The binder covered a surface made of one helix and its flanking loops on a cytochrome c domain-containing protein from Pseudomonadales. Alanine, isoleucine, valine and proline made much of this patch nonpolar, with a few charged side chains alongside.

Target sequence: MARRMGDRFRYLLLMVVLTLWPAFAHSAEKKTEAELRNFVVQDCGSCHGLTFKGGLGPPLRPSDIEQLPVAAIEAIIREGVPGTAMPPWKALLTDDDMAWISRQLKSGALLEKTR

Starting minibinder, 70 residues: QHSYEWDPRKVFKDKEEAKKYAGPDFEKAYEEVKDSPDGSALYYSPEKNYIVNVIIEDGIFRVSILEVKQ

Predicted structure:
């Protein structure tokens, strides 16, 4: 049994829907490392300071977060902090993104000298 | 799958009651709150594997706990 995809009007509608499906799926596409570094500097740095020494949000240098294991940092990024300006990031970042950010903050790799 | 979220916020007017709820590491979080611009601090309890968020506003202690999943 063969069924056609429909008439010409249905092809136009299907083509629009098909183009929207890939875009929706790509909303959670992984970032390159360079894109993710830039995301952290821009979106986290806007509140925590561009060198993570603090600002509207608390400092995030390795000495400032020494007591937090990587899993705790990831939980904070994922869920945010209620009653504060720290939002949950799980709608914008994948689990792998949040794990990577947490490791970079903990190790201090984002603060490595670029000179 | 893990779906740990912050527990419901608890409100205390007495520092000692907030400390009993938040655990022995409350004092470190309290010291950070006084220096925080938004009156909040986070502290990790390694023995309990949870994070404590303390907010002090108008002499009221607002405490939330987030369990960390391994």
């Amino acid at each position: 049994m063969a069924r056609r995809m429909g008439d010409r009007f249905r092809y136009l509608l299907l083509m629009v829907v098909l183009t929207l499906w890939p875009a929706f799926a790509h909303s959670a596409e992984k970032k390159t490392e360079a894109e993710l570094r830039n995301f952290v500097v821009q979106d986290c740095g806007s509140c925590h300071g561009l060198t993570f020494k603090g600002g509207l949000g608390p400092p995030l240098r390795p000495s400032d977060i020494e007591q937090l294991p990587v899993a705790a940092i990831e939980a904070i990024i994922r869920e945010g902090v209620p009653g504060t300006a720290m939002p949950p990031w799980k709608a914008l970042l994948t689990d792998d993104d949040m794990a990577w950010i947490s490791r970079q903050l903990k190790s201090g790799a984002l603060l490595e000298k670029t000179r | 799958q893990h779906s740990y979220e912050w527990d419901p916020r608890k409100v205390f007017k007495d520092k000692e009651e907030a400390k009993k709820y938040a655990g022995p590491d409350f004092e470190k979080a309290y010291e950070e709150v006084k220096d925080s611009p938004d009156g909040s601090a986070l502290y990790y309890s390694p023995e309990k594997n949870y994070i404590v968020n303390v907010i002090i506003e108008d002499g009221i202690f607002r405490v939330s706990i987030l369990e960390v999943k391994q």

Nothing was measured at the bench, and all structures and effects on binding were computed predictions.

At the start, binder residues Leu42, Tyr44, Ile51, Leu66 and Val68 lay along the target helix and its edges, while Trp6, Asn53 and Ile55 met the following target loop, Gly80 to Gly83. Each variant was made from, and compared with, the best design so far, called the parent. All swaps were in the binder.

His2→Arg/Glu5→Arg changed two loop residues: His2 had no lasting contact, and Glu5 grazed target Glu79 and Lys90. The complex was predicted to form more readily, and this variant became the parent. Arg2 stayed clear of the target and Arg5 grazed the same pair. Removing a negative charge near Glu79 may have helped, although the swaps were not separated here.

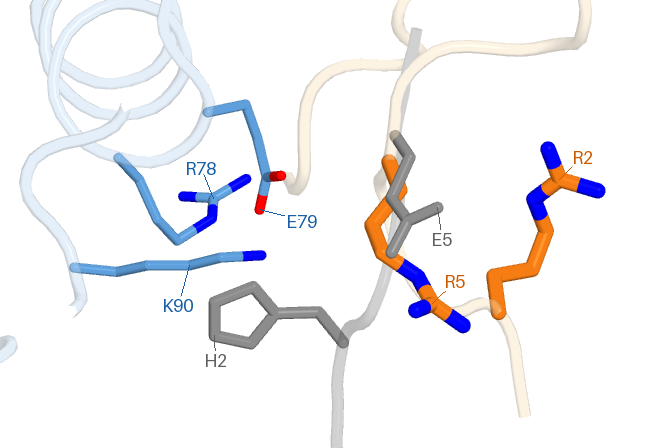
Glu5→Arg and His2→Arg with target Arg78, Glu79 and Lys90, showing old side chains in gray, new ones in orange and target residues in blue. Dashes in these pictures mark polar contacts in a single prediction; the discussion ignores those that don't recur across predictions.

Arg2→His/Asp14→Thr/Glu32→Lys replaced three residues that lacked steady contacts. The computed verdict was an improved binder, and all three swaps were carried forward. Only Lys32, on the second helix, reached the target, brushing Gln67, which hardly explained the gain.

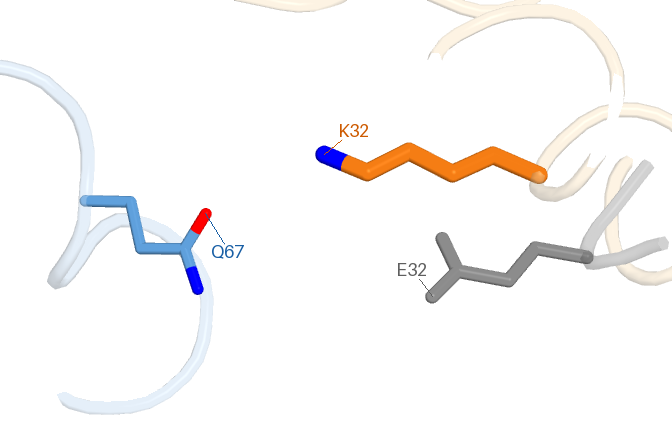
Glu32→Lys with target Gln67.

In Arg5→His/Asn53→Val/Val68→Glu, the old residues had respectively lain near target Lys90, hydrogen-bonded to the Pro82 backbone, and rested on Ala71 and Ala72. Predicted binding worsened sharply, and the binder could not be placed reliably. A valine side chain cannot hydrogen-bond and glutamate suits an alanine surface poorly, so either could have contributed.

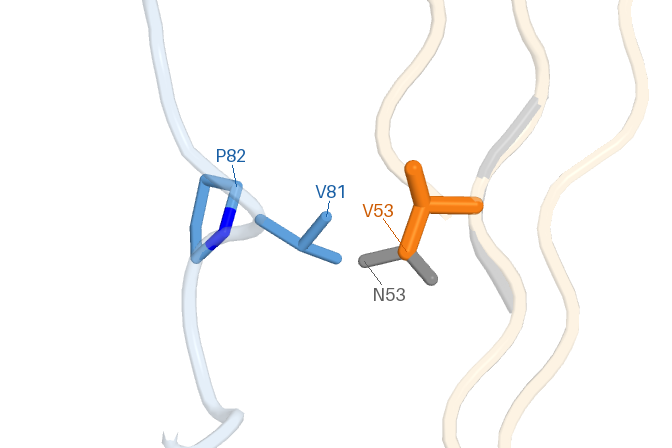
Asn53→Val, laid onto the parent's pose, with target Val81 and Pro82.

Arg5→Glu alone reversed the charge beside target Lys90. As a result, predicted affinity decreased. Glu5 lightly touched target Glu79 and Lys90, and binder Asn53 gained packing against Val81. Arginine was thus preferred despite the nearby lysine, perhaps because the charge of Glu79 mattered more.

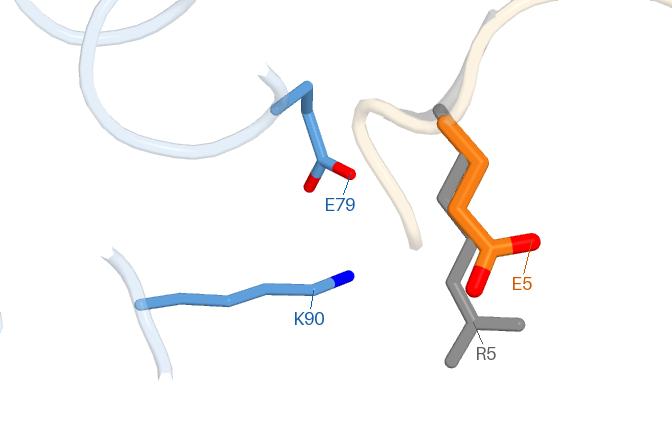
Arg5→Glu with target Glu79 and Lys90.

Tyr4→His/Leu42→Met/Asn53→Phe altered a tyrosine skimming target Arg78 and Glu79, a leucine seated on Ile76 and Val81, and the asparagine bonded to Pro82. The modelled grip was far looser than before. His4 lost contact, Met42 kept only Ile76, and Phe53 lay against Val81 without the hydrogen bond. Binder Trp6 also lost its hold on target Gly80 and Val81, suggesting that the new side chains disturbed the fit around that loop.

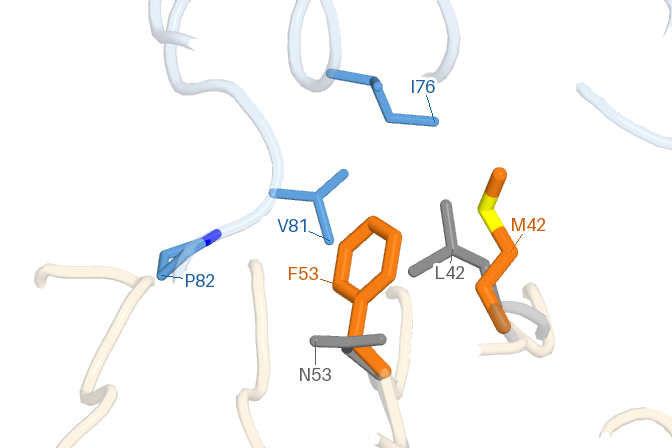
Asn53→Phe and Leu42→Met with target Ile76, Val81 and Pro82.

Ser36→Ala/Asn49→Gly affected a loop and the third strand, at positions with no stable target contact. The complex was expected to form less readily. Neither new residue engaged the target, but binder Tyr43 and Tyr44 gained contacts with target Gln67, and Tyr44 left target Leu68. Glycine may have loosened the strand, though the cause remained uncertain.

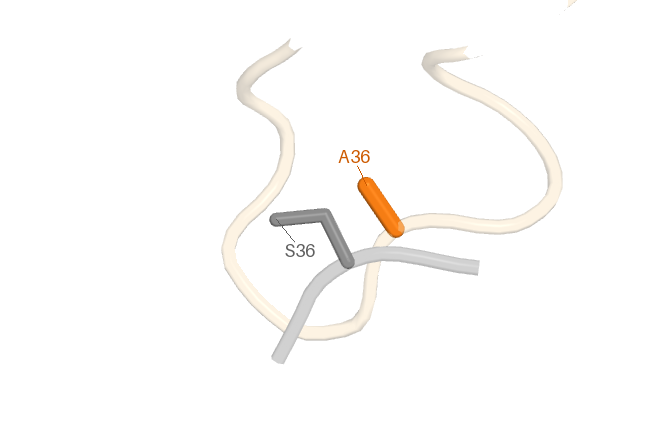
Ser36→Ala, with no target residue near enough to draw.

Leu42→Phe enlarged the second-strand residue resting on target Ile76 and Val81. The prediction was a severely impaired binder, with no dependable bound arrangement. Since both side chains are hydrophobic, the ring was probably too large or the wrong shape for this space.

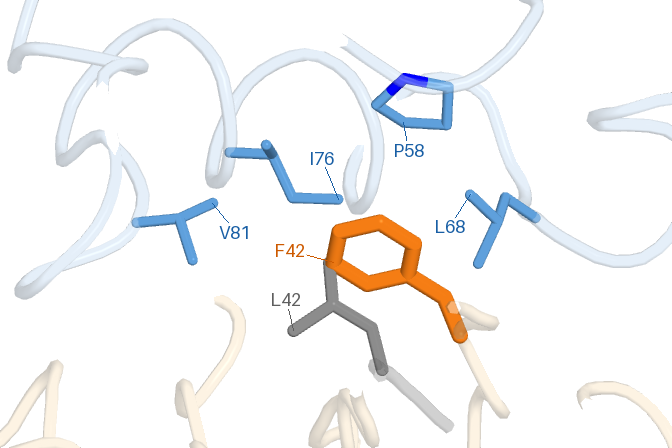
Leu42→Phe with target Pro58, Leu68, Ile76 and Val81.

Leu42→Glu/Arg62→Lys changed the same leucine and a fourth-strand arginine without steady contacts. Binding worsened in the model. Glu42 only grazed target Val81, Lys62 stayed clear, and binder Asn53 lost its bond to Pro82. A carboxylate facing nonpolar side chains was the likelier cause.

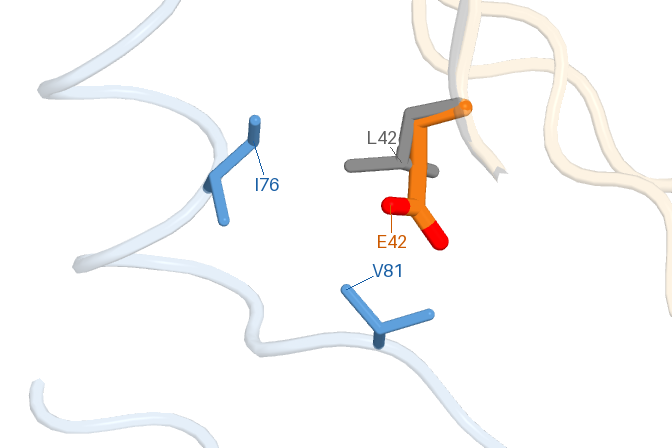
Leu42→Glu with target Ile76 and Val81.

Arg5→Lys/Ser40→Thr/Tyr44→Gln replaced the arginine near target Lys90, a serine brushing Thr84, and a tyrosine spanning target Leu68, Pro69 and Ala72. Computed affinity fell steeply, and no convincing complex emerged. The first two swaps were conservative, so loss of the broad aromatic face seemed the most plausible explanation.

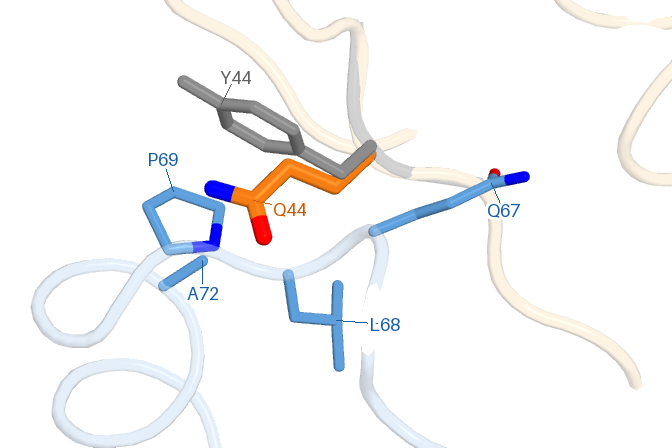
Tyr44→Gln, laid onto the parent's pose, with target Gln67, Leu68, Pro69 and Ala72.

Trp6→His shrank a loop residue that lay against target Glu79, Val81 and Pro82 and hydrogen-bonded to the Gly80 backbone. The predicted grip was much looser. His6 held no steady contact, although binder Asn53 gained packing on Val81. The smaller ring apparently could not cover the loop and reach its backbone as the indole had.

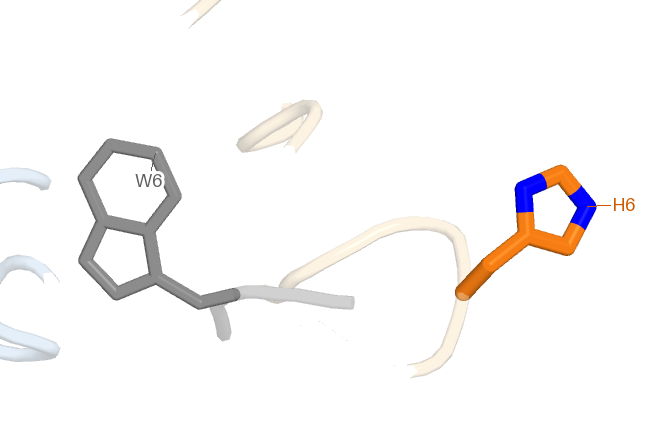
Trp6→His, with the parent laid onto the variant's pose and no target residue near enough to draw.

Arg5→Gly/Asp38→Thr/Leu66→Phe changed the neighbor of target Lys90, a loop aspartate skimming Thr84, and a fourth-strand leucine lying on Ala75 and Glu79. The complex was predicted to form far less readily, and its geometry was uncertain. Phenylalanine may have crowded the target helix, and losing Arg5 may have added to the cost.

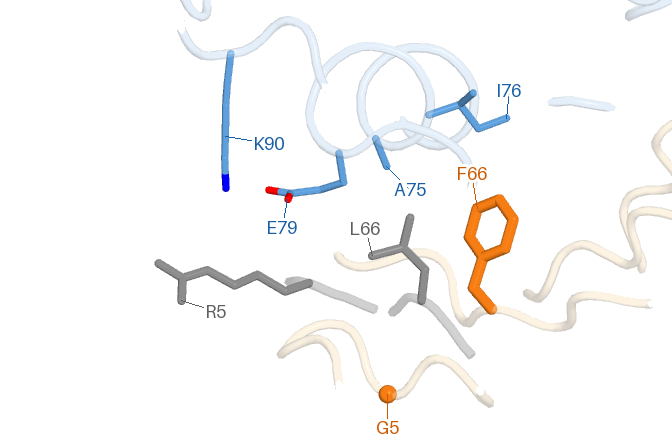
Leu66→Phe and Arg5→Gly with target Ala75, Ile76, Glu79 and Lys90.

Arg9→Leu exchanged a loop residue in glancing contact with target Pro82 and Gly83. The modelled verdict was an improved binder, which became the parent. Leu9 settled against Pro82, and binder Asn53 added packing on Val81. Leucine probably offered the proline ring a better nonpolar partner than the flexible, charged arginine had.

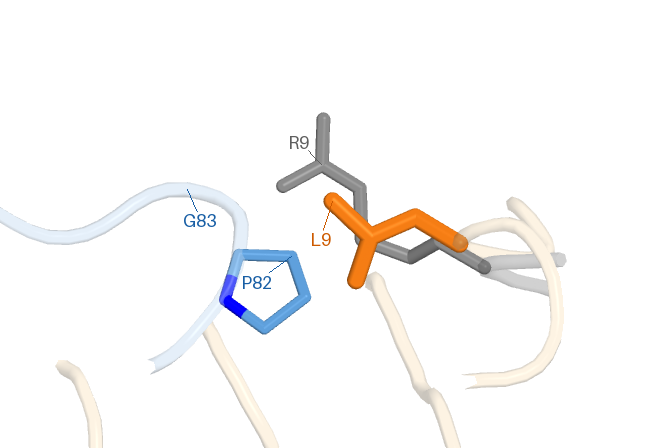
Arg9→Leu with target Pro82 and Gly83.

Leu9→Ile moved the branch point of the side chain now touching target Pro82. Predicted binding held about level, and the parent kept leucine. Ile9 met the same proline, suggesting that nonpolar character counted for more here than exact shape.

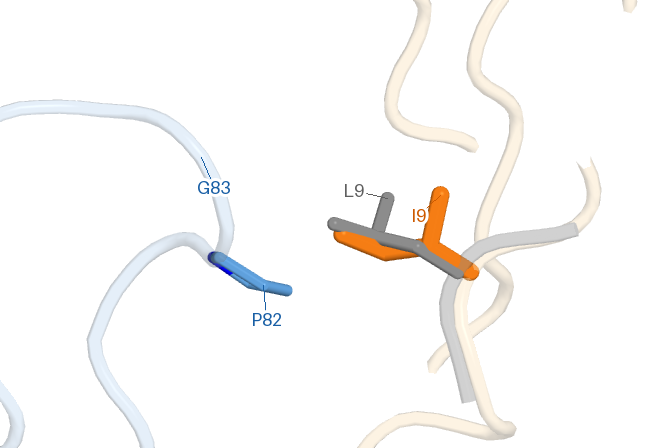
Leu9→Ile with target Pro82 and Gly83.

Tyr44→Met/Asn53→Val removed the ring covering target Leu68, Pro69 and Ala72 and the amide engaging Val81 and Pro82. Expected affinity decreased greatly, leaving no trustworthy placement. Hydrophobicity alone seemed unable to replace aromatic packing, a hydrogen bond, or both.

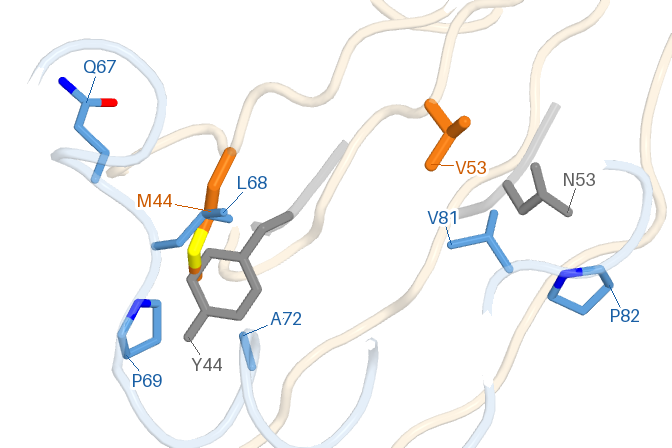
Tyr44→Met and Asn53→Val with target Leu68, Pro69, Ala72, Val81 and Pro82.

Lys32→Thr/Leu66→Asn replaced the lysine brushing target Gln67 and the leucine on Ala75 and Glu79. The computed grip was far looser than the parent's. Thr32 made no lasting contact and Asn66 scarcely reached Ala75. A polar amide was probably a poor substitute for leucine against the helix, though the other swap may have shared the blame.

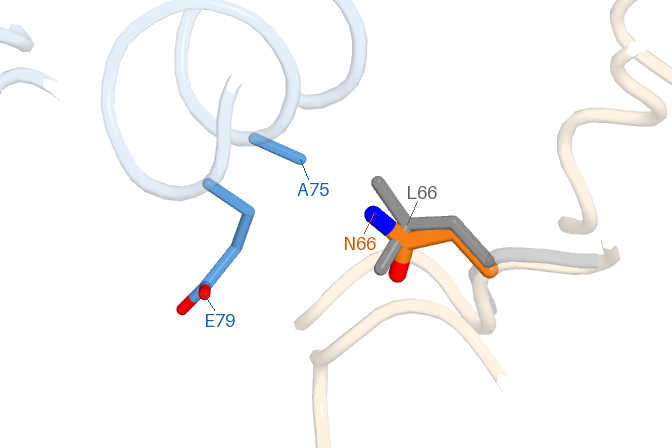
Leu66→Asn with target Ala75 and Glu79.

In Ser40→Glu/Ile51→Met/Lys69→Gln, the isoleucine had sat on target Ala72 and Ile76, while the serine and lysine grazed Thr84 and Ala71, respectively. The complex was expected to form much less readily, and no new contacts could be assigned with confidence. Flexible methionine may have fitted the helix less well than a compact, β-branched residue, but its effect was not isolated.

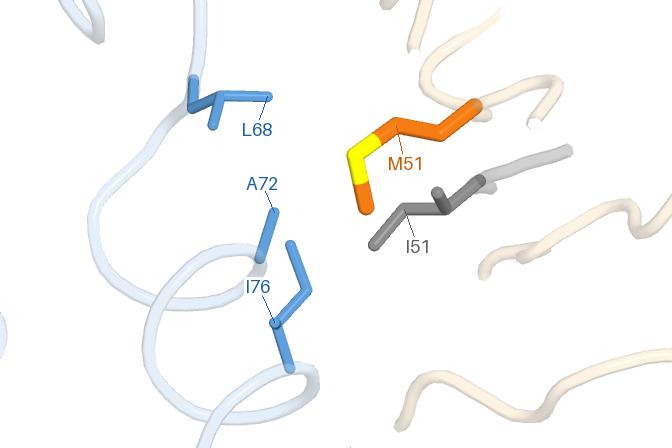
Ile51→Met with target Leu68, Ala72 and Ile76.

Asn53→Thr/Leu66→Phe/Lys69→Leu altered the partner of target Val81 and Pro82, the leucine on Ala75 and Glu79, and the lysine near Ala71. Modelled binding worsened greatly, with no reliable docked position. Threonine may have been too short to reach the Pro82 backbone, or phenylalanine too bulky for the helix.

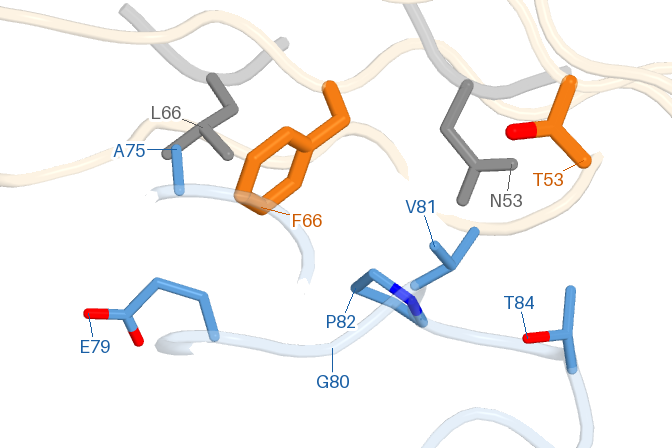
Leu66→Phe and Asn53→Thr with target Ala75, Glu79, Val81 and Pro82.

Trp6→Ser/Leu66→Ile/Val68→Glu changed the tryptophan spanning target Glu79 to Pro82, the leucine on Ala75 and Glu79, and the valine on Ala71 and Ala72. Predicted affinity dropped sharply, and the binder's position was unresolved. Losing the indole could have sufficed, given the histidine result, although a charge beside the alanines may also have hurt.

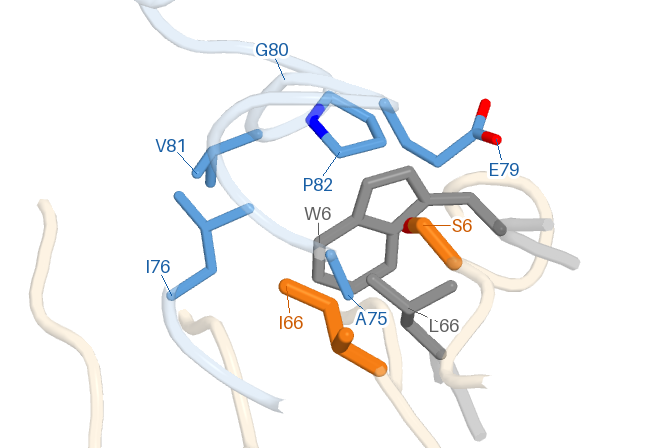
Trp6→Ser and Leu66→Ile with target Ala75, Ile76 and Glu79 to Pro82.

The best design overall was the Arg9→Leu variant, which differed from the start by Glu5→Arg/Arg9→Leu/Asp14→Thr/Glu32→Lys. It was predicted to bind far better than the start, through a confidently modelled interface.

Final sequence: QHSYRWDPLKVFKTKEEAKKYAGPDFEKAYEKVKDSPDGSALYYSPEKNYIVNVIIEDGIFRVSILEVKQ

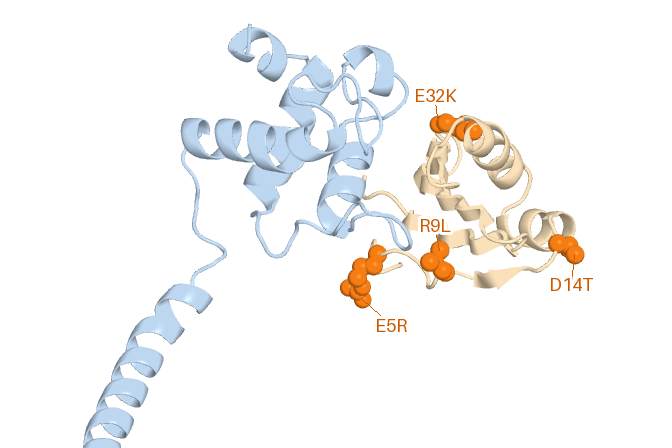
The final complex, with the target in pale blue, the binder in pale orange and side chains that differ from the start as orange spheres.

Against the target loop, the predictions favored a binder that combined packing with hydrogen bonds to the backbone: Trp6 to target Gly80, and Asn53 to target Pro82. Leucine or isoleucine at binder position 9 added cover for that proline, while Ile55, never varied, lay on target Gly83. Along the helix, they favored the binder's aromatic Tyr44 and aliphatic Leu42, Ile51, Leu66 and Val68, and at the rim arginine over glutamate at position 5. The evidence for positions 44, 51, 53, 66 and 68 came only from combined swaps and was less certain. The changes to avoid, on these predictions, were shrinking Trp6, giving up the Asn53 amide or the Tyr44 ring, and putting bulky rings or polar or charged groups where aliphatic side chains met the helix.